The starting design was a 121-residue nanobody modelled against 2,5-diamino-6-ribosylamino-4(3H)-pyrimidinone 5'-phosphate reductase from the Stenosarchaea group. Every structure and binding effect described here was predicted by computer, with nothing measured.

Target sequence: MRPYVIINAAMSADGKLATRERKQTKISGPDDFLRVDRLRADSDAIMVGIGTILSDDPSLRLKSDEYAAVRKAGGKDPHPMRVVIDSAARMPADGDMFKKGLGRVVVFVSDKAPKEKCDALREKATVISAGKESVDLAVVLDELAKLGVDKLMVEGGATLLWSFFSSGLFDEIRIYIGALIIGGKDAPTFADGAGFTDPEEFTRLSLKNIEKIDDGVLLTWIKKA

Starting nanobody: EVQLVESGGGLVQPGGSLTLSCAASGSDLSIDIMAWYRQAPGKKRELVAGININGYTRYMDSVKGRFTISRDNAKNSVYLQMNSLRAEDTAVYYCTAYASVGGRSYHDIYWGQGTLVTVSS

Co-folded model of the target and the binder:
């Protein structure tokens, strides 16, 4: 049985995750950052794609000591597992995920990932091969379930999000829409990739909640069966 | 909105016993973890004991064997049986709940107002 998958992202009012140069852009305000930290605290694992690692060098750490203590009080690891999807094993061995934050680091690679890069990562992380040419998310989710992950938070980027949307291997979307216009036809969107062209393939959603946060809005969608 | 109401605090002699109770209320309340924290004057707030929805418990070292945490999931309530009380157990005791409310799919931390326990001759 696979984890419950919550996709969490922030976008501009025009649906952009970043500028066309793919530089980190502040879309969330302070209350939305707190909401994201709460969602991290409630999750067994936090996942990002390699593109986000290379552009932002995030730690994926849980920032609140109070939430870590509550998790510990309930018999959980104080910090969620931190998961990276990295088909070609491009993740730097000296990034912030290895210098900052607590919580086990798990990297999923494809069979094509260079062995020497995988071996270097294994000195600091669990490296799991999941797919032939590129990482297969169905295999990833099965492996995470074996590792005790019941609830998975996916934080992006755009390529990873499209992989989840196109495979239908998600349950819930939380999207914060910030009060700005970024523009740019080449700027990354919430669902970059090949895209669906047949209406029968469109992923259908049910609106669960609308909440005003800071100057923006949080929408919560549930995937229809 | 979530409310946590503690009760059962008071003055007790060393070696005595008290039972603390806490009831949580709120719309569509789903509680994963309930816990007791305490804060003595001039000291940091510290975890005393926690219990999750499945009955897993955790205690700080100084209270193991003397305190017992339990919960009633049907009543959204948590209890702390405190035996063999010592002067160093004197503190304000706070109930906490890690819970979701109003149908939200994430949990947050909620705190009660506290109940004073004084262990003195």
């Amino acid at each position: 049985m696979r984890p419950y998958v919550i996709i969490n992202a922030a976008m501009s009012a025009d649906g952009k995750l970043a500028t066309r140069e793919r530089k980190q852009t502040k879309i969330s305000g302070p209350d939305d950052f707190l909401r994201v930290d709460r969602l991290r605290a409630d999750s067994d694992a936090i996942m990002v794609g390699i593109g986000t690692i290379l552009s932002d060098d995030p730690s994926l750490r849980l920032k609140s000591d109070e939430y870590a203590a509550v998790r510990k009080a309930g018999g959980k690891d104080p910090h969620p597992m931190r998961v990276v999807i990295d088909s070609a094993a491009r993740m730097p061995a000296d990034g912030d995920m290895f210098k900052k934050g607590l919580g086990r680091v798990v990297v999923f690679v494809s069979d094509k990932a260079p062995k020497e890069k995988c071996d270097a990562l294994r000195e600091k992380a669990t490296v799991i091969s999941a797919g032939k040419e590129s990482v297969d998310l169905a295999v990833v989710l099965d492996e995470l379930a074996k590792l005790g992950v019941d609830k998975l938070m996916v934080e992006g980027g755009a390529t990873l999000l499209w992989s989840f949307f196109s495979s239908g291997l998600f349950d819930e979307i939380r999207i914060y829409i910030g009060a700005l216009i970024i523009g740019g036809k080449d700027a990354p969107t919430f669902a970059d990739g090949a895209g669906f062209t047949d209406p029968e393939e469109f992923t259908r959603l049910s609106l669960k909640n609308i909440e005003k946060i800071d100057d923006g809005v949080l929408l919560t969608w549930i995937k229809k069966a | 909105e979530v409310q946590l109401v503690e009760s059962g605090g008071g003055l007790v002699q060393p070696g005595g016993s008290l039972t603390l109770s806490c009831a949580a209320s709120g719309s569509d309340l789903s509680i994963d973890i309930m816990a007791w924290y305490r804060q003595a004057p001039g000291k940091k707030r510290e975890l005393v004991a926690g219990i999750n929805i499945n009955g897993y418990t955790r205690y700080m070292d100084s209270v193991k064997g003397r305190f017992t945490i339990s919960r009633d999931n049907a009543k959204n309530s948590v209890y702390l049986q405190m035996n063999s009380l010592r002067a160093e157990d004197t503190a304000v005791y706070y109930c906490t709940a890690y819970a979701s409310v109003g149908g939200r799919s994430y949990h947050d931390i909620y705190w009660g107002q506290g109940t004073l326990v004084t262990v003195s001759s």

Numbering is sequential along each chain and follows no antibody scheme. The nanobody sat mainly on a helical stretch of the target from Glu66 to Gly74, with CDR1 and CDR2 gathered at the Gly74 end. CDR3 covered the other end and reached across to the target's helical Arg38 and Asp42 and to strand residues Lys151 and Arg174.

## Round 1: position 98

Tyrosine 98 in CDR3 was changed to arginine. The tyrosine had hydrogen-bonded to target Asp42 and the Ala41 backbone while resting against Tyr67 and Val70. The variant ranked lower than the start and was dropped. It had no reliable pose, so it is only an inference that a charge suited this partly hydrophobic spot poorly.

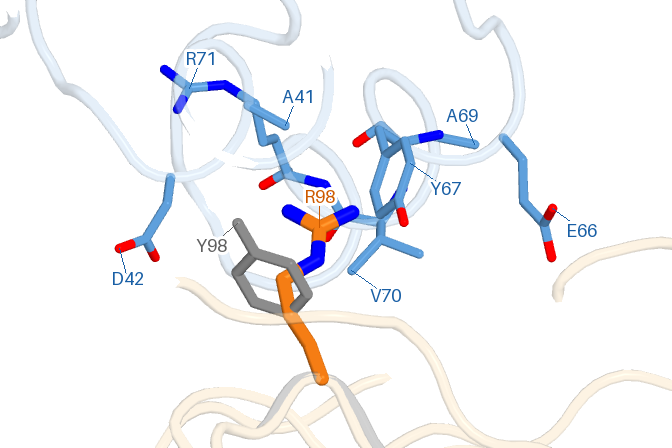
Tyrosine 98 to arginine, overlaid on the earlier pose near target Asp42, Tyr67 and Val70, with the old side chain gray, the new one orange and target residues blue. Each close-up shows one of several predicted models, with close polar atoms joined by dashes; the description keeps to bonds found in a majority of the models.

## Round 2: position 33

The change was isoleucine 33 to valine, at a CDR1 position that lay against target Val70 and Gly74. Computed binding went up, making this the running best.

Valine, one carbon shorter, touched Ala73 and Gly74 instead. The smaller side chain may have fitted the helix end more comfortably, enough to offset losing binder Asp32's salt bridge to target Lys76 and binder Tyr98's hydrogen bond to the Asp42 backbone.

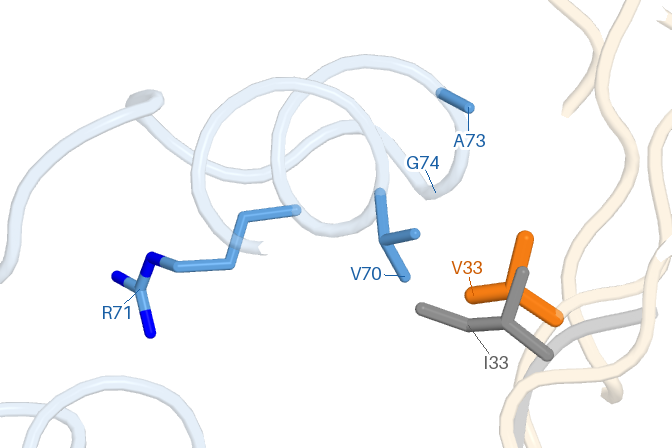
Isoleucine 33 to valine beside target Val70, Ala73 and Gly74.

## Round 3: positions 50, 56, 106 and 109

This round combined glycine 50 to tyrosine, tyrosine 56 to phenylalanine, tyrosine 106 to asparagine and isoleucine 109 to valine. In CDR2, Gly50 had grazed target Ala73 and Tyr56 had covered Gly74 and Gly75. In CDR3, Tyr106 had leaned on target Arg38, and Ile109 on Glu66, Tyr67 and Val70.

The variant was predicted to bind far worse than the running best and could not be placed with confidence. A ring may not have fitted where glycine had been, though any of the four changes could have contributed.

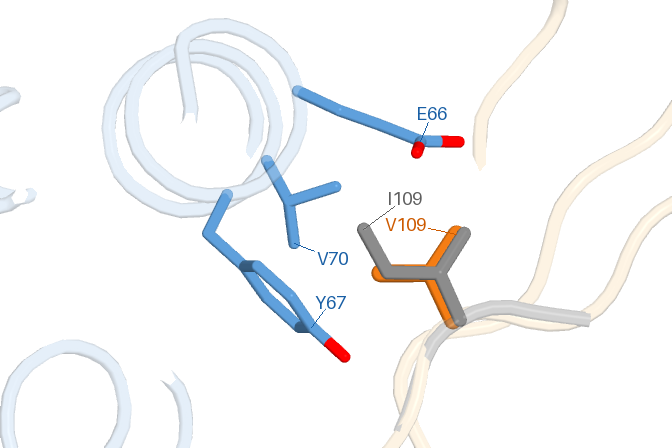
Isoleucine 109 to valine, overlaid on the earlier pose near target Glu66, Tyr67 and Val70.

## Round 4: position 108

Aspartate 108 in CDR3, which had a salt bridge with target Arg38 and a hydrogen bond to Tyr67, was changed to valine. The predicted effect was roughly neutral, and aspartate stayed. Valine lost both polar interactions but still touched Arg38. Those bonds perhaps gave little net benefit, as often happens when water competes for the same groups.

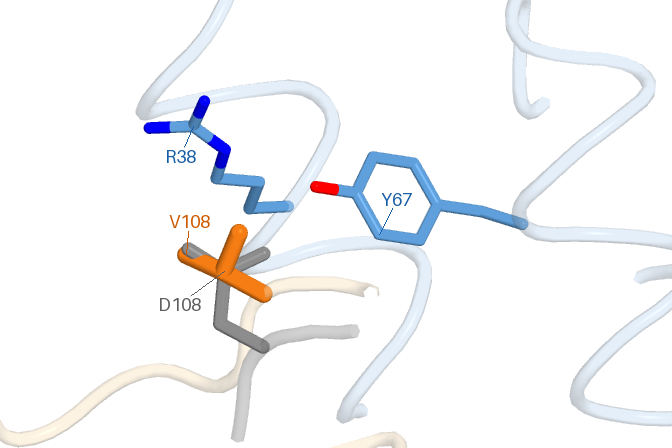
Aspartate 108 to valine with target Arg38 and Tyr67.

## Round 5: position 58

Arginine 58 in CDR2 was changed to glutamate. The arginine had lain against target Lys72, putting two positive charges close together. Computed binding hardly moved, so the change was not kept. Glutamate touched Lys72 and Ala73 without forming a salt bridge, suggesting that charge was not the main consideration here.

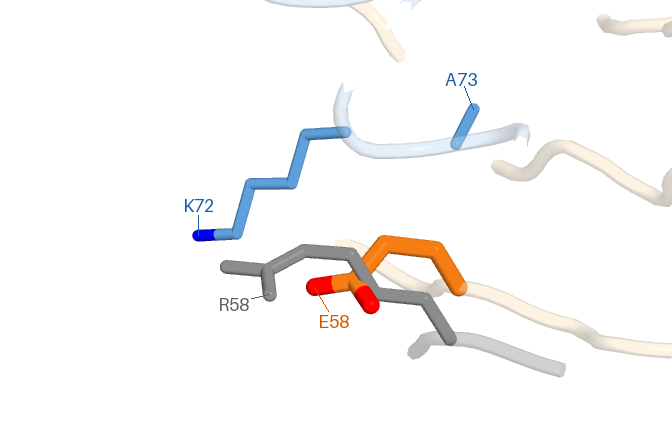
Arginine 58 to glutamate beside target Lys72 and Ala73.

## Round 6: positions 52, 56, 58 and 106

The changes were asparagine 52 to leucine, tyrosine 56 to arginine, arginine 58 to glutamine and tyrosine 106 to leucine. Asn52 in CDR2 had hydrogen-bonded to the target's Gly74 backbone. Tyr56 had contacted target Gly74 and Gly75, Arg58 had met Lys72, and Tyr106 had met Arg38.

The combination ranked far lower than the running best and gave no dependable pose. Leucine's side chain cannot replace asparagine's hydrogen bond, which is one plausible cause among several.

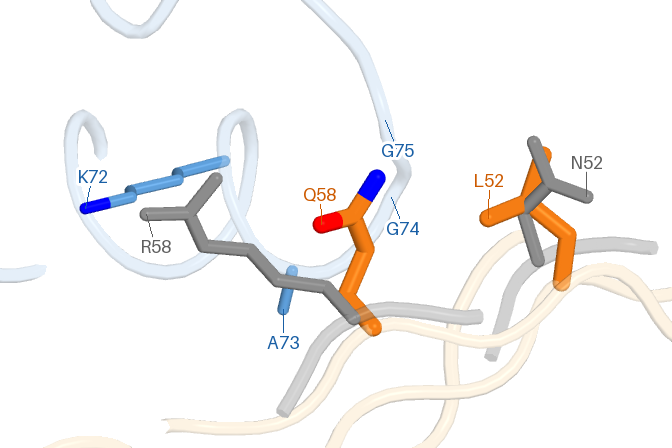
Arginine 58 to glutamine and asparagine 52 to leucine along target Lys72 to Gly75.

## Round 7: position 107

Histidine 107 in CDR3, which sat against target Asp42 and hydrogen-bonded to it, was changed to phenylalanine. The predicted effect was strongly negative, and the running best stood. No trustworthy pose emerged, but the likely problem was a nonpolar ring facing a carboxylate, with no hydrogen bond donor to offer it.

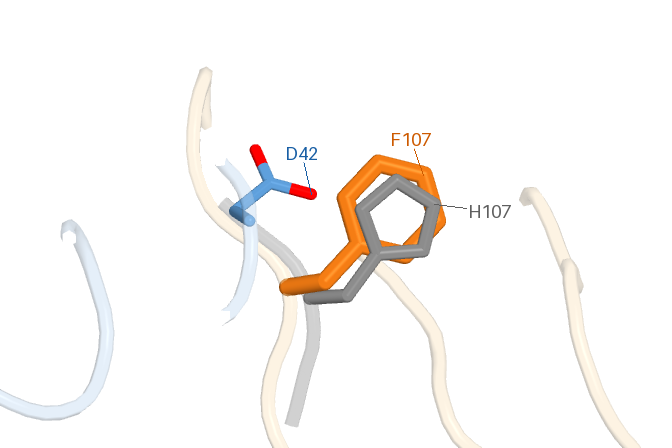
Histidine 107 to phenylalanine next to target Asp42.

## Round 8: positions 56, 58, 100 and 107

This variant carried tyrosine 56 to arginine, arginine 58 to tyrosine, serine 100 to leucine and histidine 107 to arginine. On the target, Tyr56 had touched Gly74 and Gly75, Arg58 had touched Lys72, and His107 had bonded to Asp42. Ser100 in CDR3 had no consistent partner. Computed binding went up sharply, and all four changes entered the running best.

Arg107 formed a salt bridge with target Asp42, Tyr58 lay across Lys72 and Ala73, and Arg56 touched Gly75, while Leu100 made no lasting contact. Elsewhere, binder Ile51 gained a backbone-to-backbone hydrogen bond with target Ala73, Val33 reached Val70 and Leu47 reached Lys72, although Ser105 lost one hydrogen bond to Arg174. The new charge pair and a closer fit around the helix probably helped, but no single change was isolated.

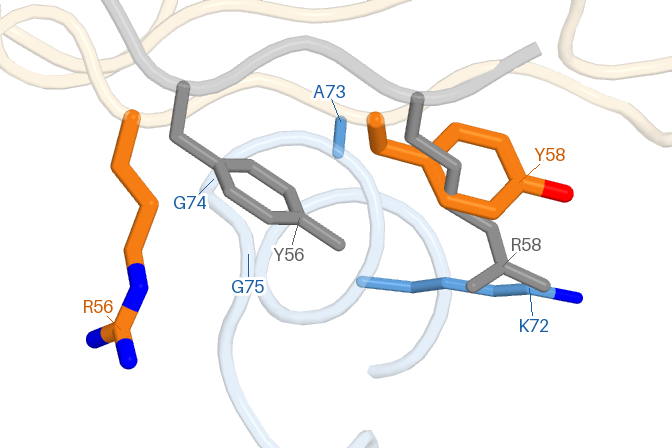
Arginine 58 to tyrosine and tyrosine 56 to arginine along target Lys72 to Gly75.

## Round 9: position 98

Tyrosine 98 was changed to asparagine, removing a ring that had hydrogen-bonded to target Asp42 and nestled against Asp42, Tyr67 and Val70. The variant ranked about level with the running best, which kept its tyrosine.

Asn98 touched only Val70, and binder Asp32 came close to the like-charged Asp42. New backbone hydrogen bonds from binder Gly103 to target Asn209 and from binder Arg107 to Tyr67 may have compensated.

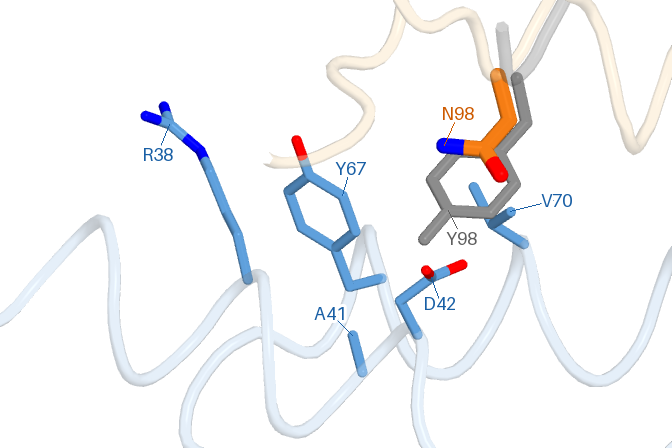
Tyrosine 98 to asparagine among target Asp42, Tyr67 and Val70.

## Round 10: positions 98 and 107

Tyrosine 98 and arginine 107 were both changed to phenylalanine. Each had engaged target Asp42, by a hydrogen bond and a salt bridge respectively. The pair was predicted to bind worse and was set aside. Phe98 still met Tyr67 and Val70, and Phe107 rested on Asp42, so the cost probably came from depriving that carboxylate of two polar partners.

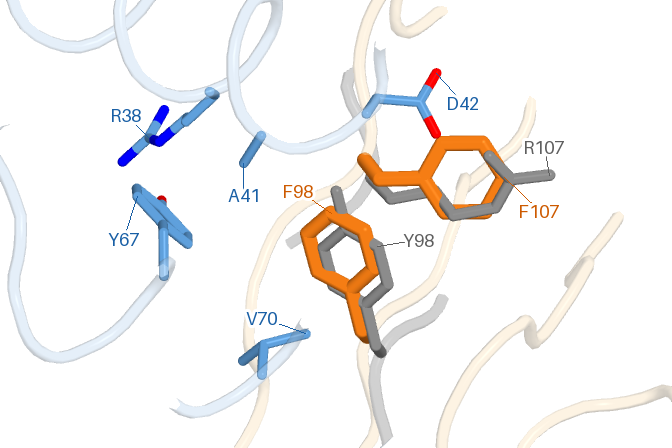
Tyrosine 98 and arginine 107 to phenylalanine near target Asp42, Tyr67 and Val70.

## Round 11: positions 33 and 98

Valine 33 to methionine was paired with tyrosine 98 to glutamate. The valine had contacted target Val70, Ala73 and Gly74, and the tyrosine Asp42, Tyr67 and Val70. Computed binding went down steeply, and neither change was kept. The pose was uncertain, but glutamate could have repelled Asp42, and the longer methionine could have crowded the helix.

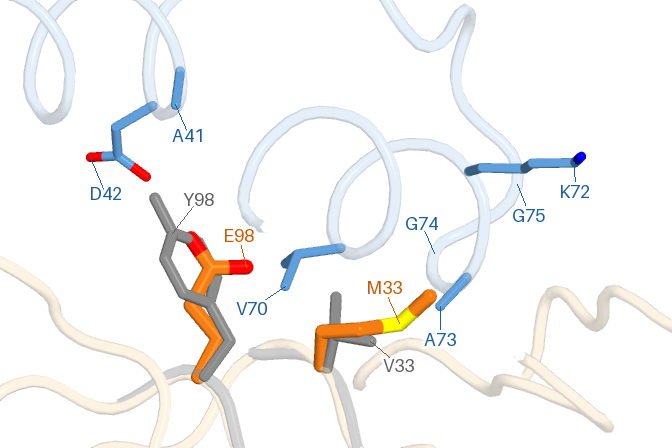
Tyrosine 98 to glutamate and valine 33 to methionine, overlaid on the earlier pose near target Asp42, Val70 and Ala73.

## Round 12: positions 52, 56, 98 and 108

Asparagine 52, arginine 56 and aspartate 108 were each changed to leucine, and tyrosine 98 to asparagine. On the target, Asn52 had bonded to the Gly74 backbone, Asp108 to Arg38 and Tyr67, and Tyr98 to Asp42, while Arg56 had touched Gly75.

This set ranked far lower than the running best, with no convincing placement. Since Asn98 and a hydrophobic residue at 108 had each been tolerated alone, suspicion fell on the CDR2 leucines, although the losses may simply have accumulated.

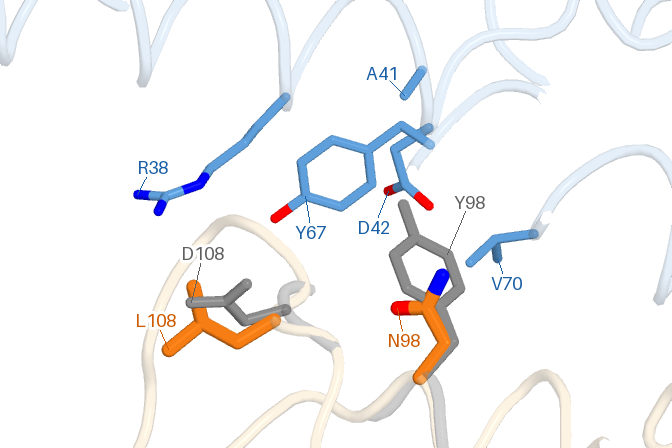
Tyrosine 98 to asparagine and aspartate 108 to leucine, overlaid on the earlier pose near target Arg38, Asp42 and Tyr67.

## Round 13: positions 58 and 100

The changes were tyrosine 58 to asparagine and leucine 100 to threonine. The tyrosine had spanned target Lys72 and Ala73, while the leucine had no regular contact. The predicted effect was negative, leaving the running best unchanged.

Asn58 touched Ala73 and hydrogen-bonded to the Lys72 backbone, and Thr100 found no steady partner. The ring's broad contact may have been worth more than the new bond, though an indirect effect of position 100 remained possible.

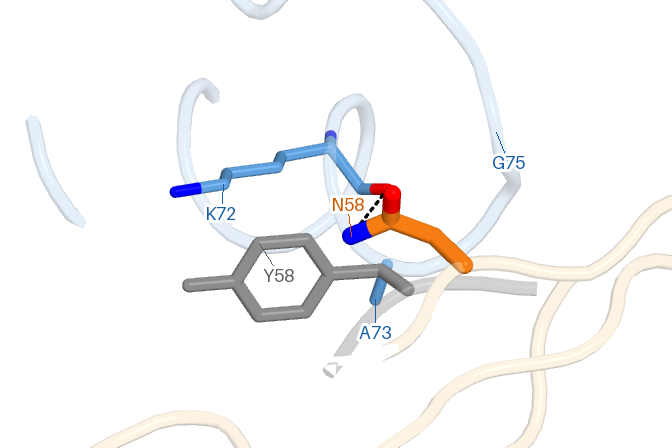
Tyrosine 58 to asparagine beside target Lys72 and Ala73.

## Round 14: positions 105 and 106

In CDR3, serine 105 was changed to asparagine and tyrosine 106 to aspartate. The serine's backbone had hydrogen-bonded to target Arg174, and the tyrosine had lain against Arg35 and Arg38, bonding to the latter. The variant ranked higher and became the running best.

Asn105 rested against Arg174, and Asp106 formed a salt bridge with it. Binder Tyr37 also picked up target Ala69, while Val33 lost Val70. Pairing with Arg174 plausibly outweighed Asp106's closeness to the target's negative Asp42, but the two changes were not tested apart.

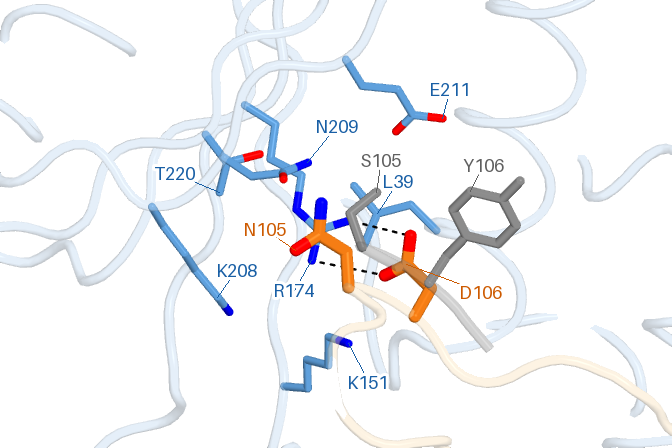
Tyrosine 106 to aspartate and serine 105 to asparagine near target Lys151, Arg174 and Asn209.

## Round 15: positions 50 and 109

Glycine 50 to phenylalanine came with isoleucine 109 to tyrosine. The glycine had just brushed target Ala73, and the isoleucine had sat among Glu66, Tyr67 and Val70. The result was predicted to bind far worse and was discarded. With no reliable pose, contacts could not explain it, though added bulk against the helix was a reasonable suspect.

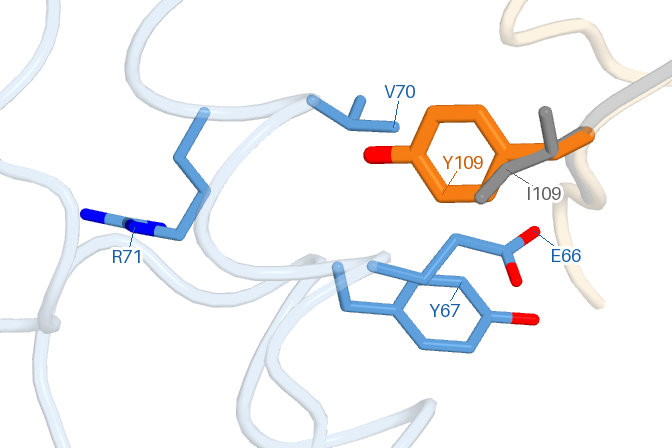
Isoleucine 109 to tyrosine, overlaid on the earlier pose near target Glu66, Tyr67 and Val70.

## Round 16: positions 105 and 107

Asparagine 105, which touched target Arg174, was changed to aspartate, and arginine 107, the salt bridge partner of target Asp42, to leucine. The predicted effect was strongly negative, and neither was adopted.

Asp105 hydrogen-bonded to target Asn209, while Leu107 only skimmed Arg38 and Asp42. Binder Asp106 no longer sat near Asp42, but losing the salt bridge probably mattered more, in line with the other nonpolar replacements at 107.

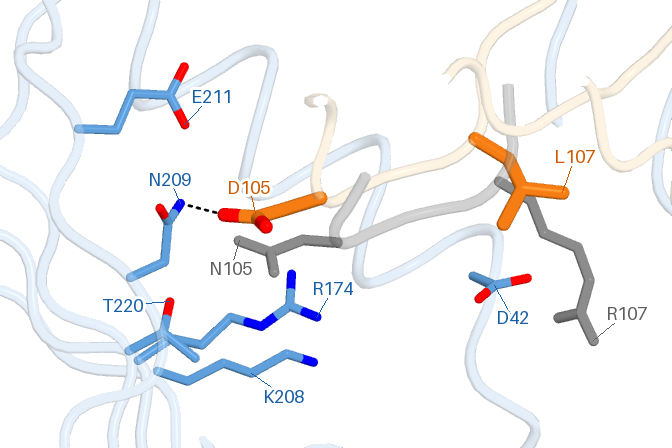
Asparagine 105 to aspartate and arginine 107 to leucine near target Asp42, Arg174 and Asn209.

## The overall best and what the predictions favor

The round 14 design was the overall best, ranking far higher than the start with a confidently predicted interface. It carried Val33, Arg56, Tyr58, Leu100, Asn105, Asp106 and Arg107.

Final nanobody: EVQLVESGGGLVQPGGSLTLSCAASGSDLSIDVMAWYRQAPGKKRELVAGININGRTYYMDSVKGRFTISRDNAKNSVYLQMNSLRAEDTAVYYCTAYALVGGRNDRDIYWGQGTLVTVSS

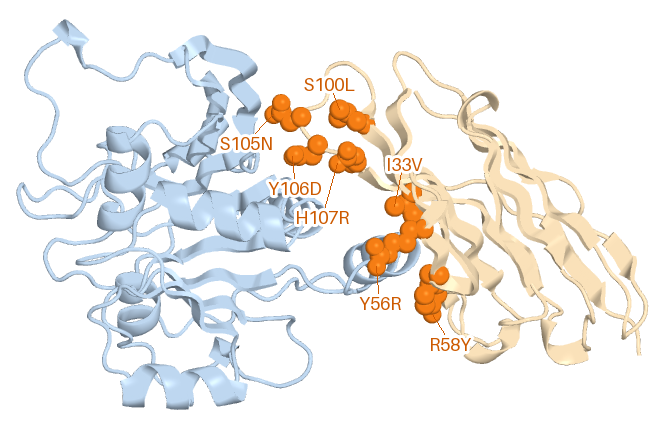
The whole final complex, with the target pale blue, the binder pale orange and side chains that differ from the start as orange spheres.

The predictions most clearly favor a polar partner for target Asp42 at binder position 107, with arginine in the best designs. Nearby, they favor Asn105 and Asp106 together against target Arg174. Along the target's Glu66 to Gly75 stretch, they favor compact hydrophobic side chains at 33 and 109, tyrosine at 58, and hydrogen bond donors at 52 and 56 for the target backbone. Of these last preferences, only valine 33 was shown by a single change.

Binder position 108 tolerated valine, and 98 tolerated asparagine. The predictions argue against nonpolar residues at 107 and charged ones at 98 and, on evidence from combined changes only, against leucine at 52 and aromatic rings in place of Gly50.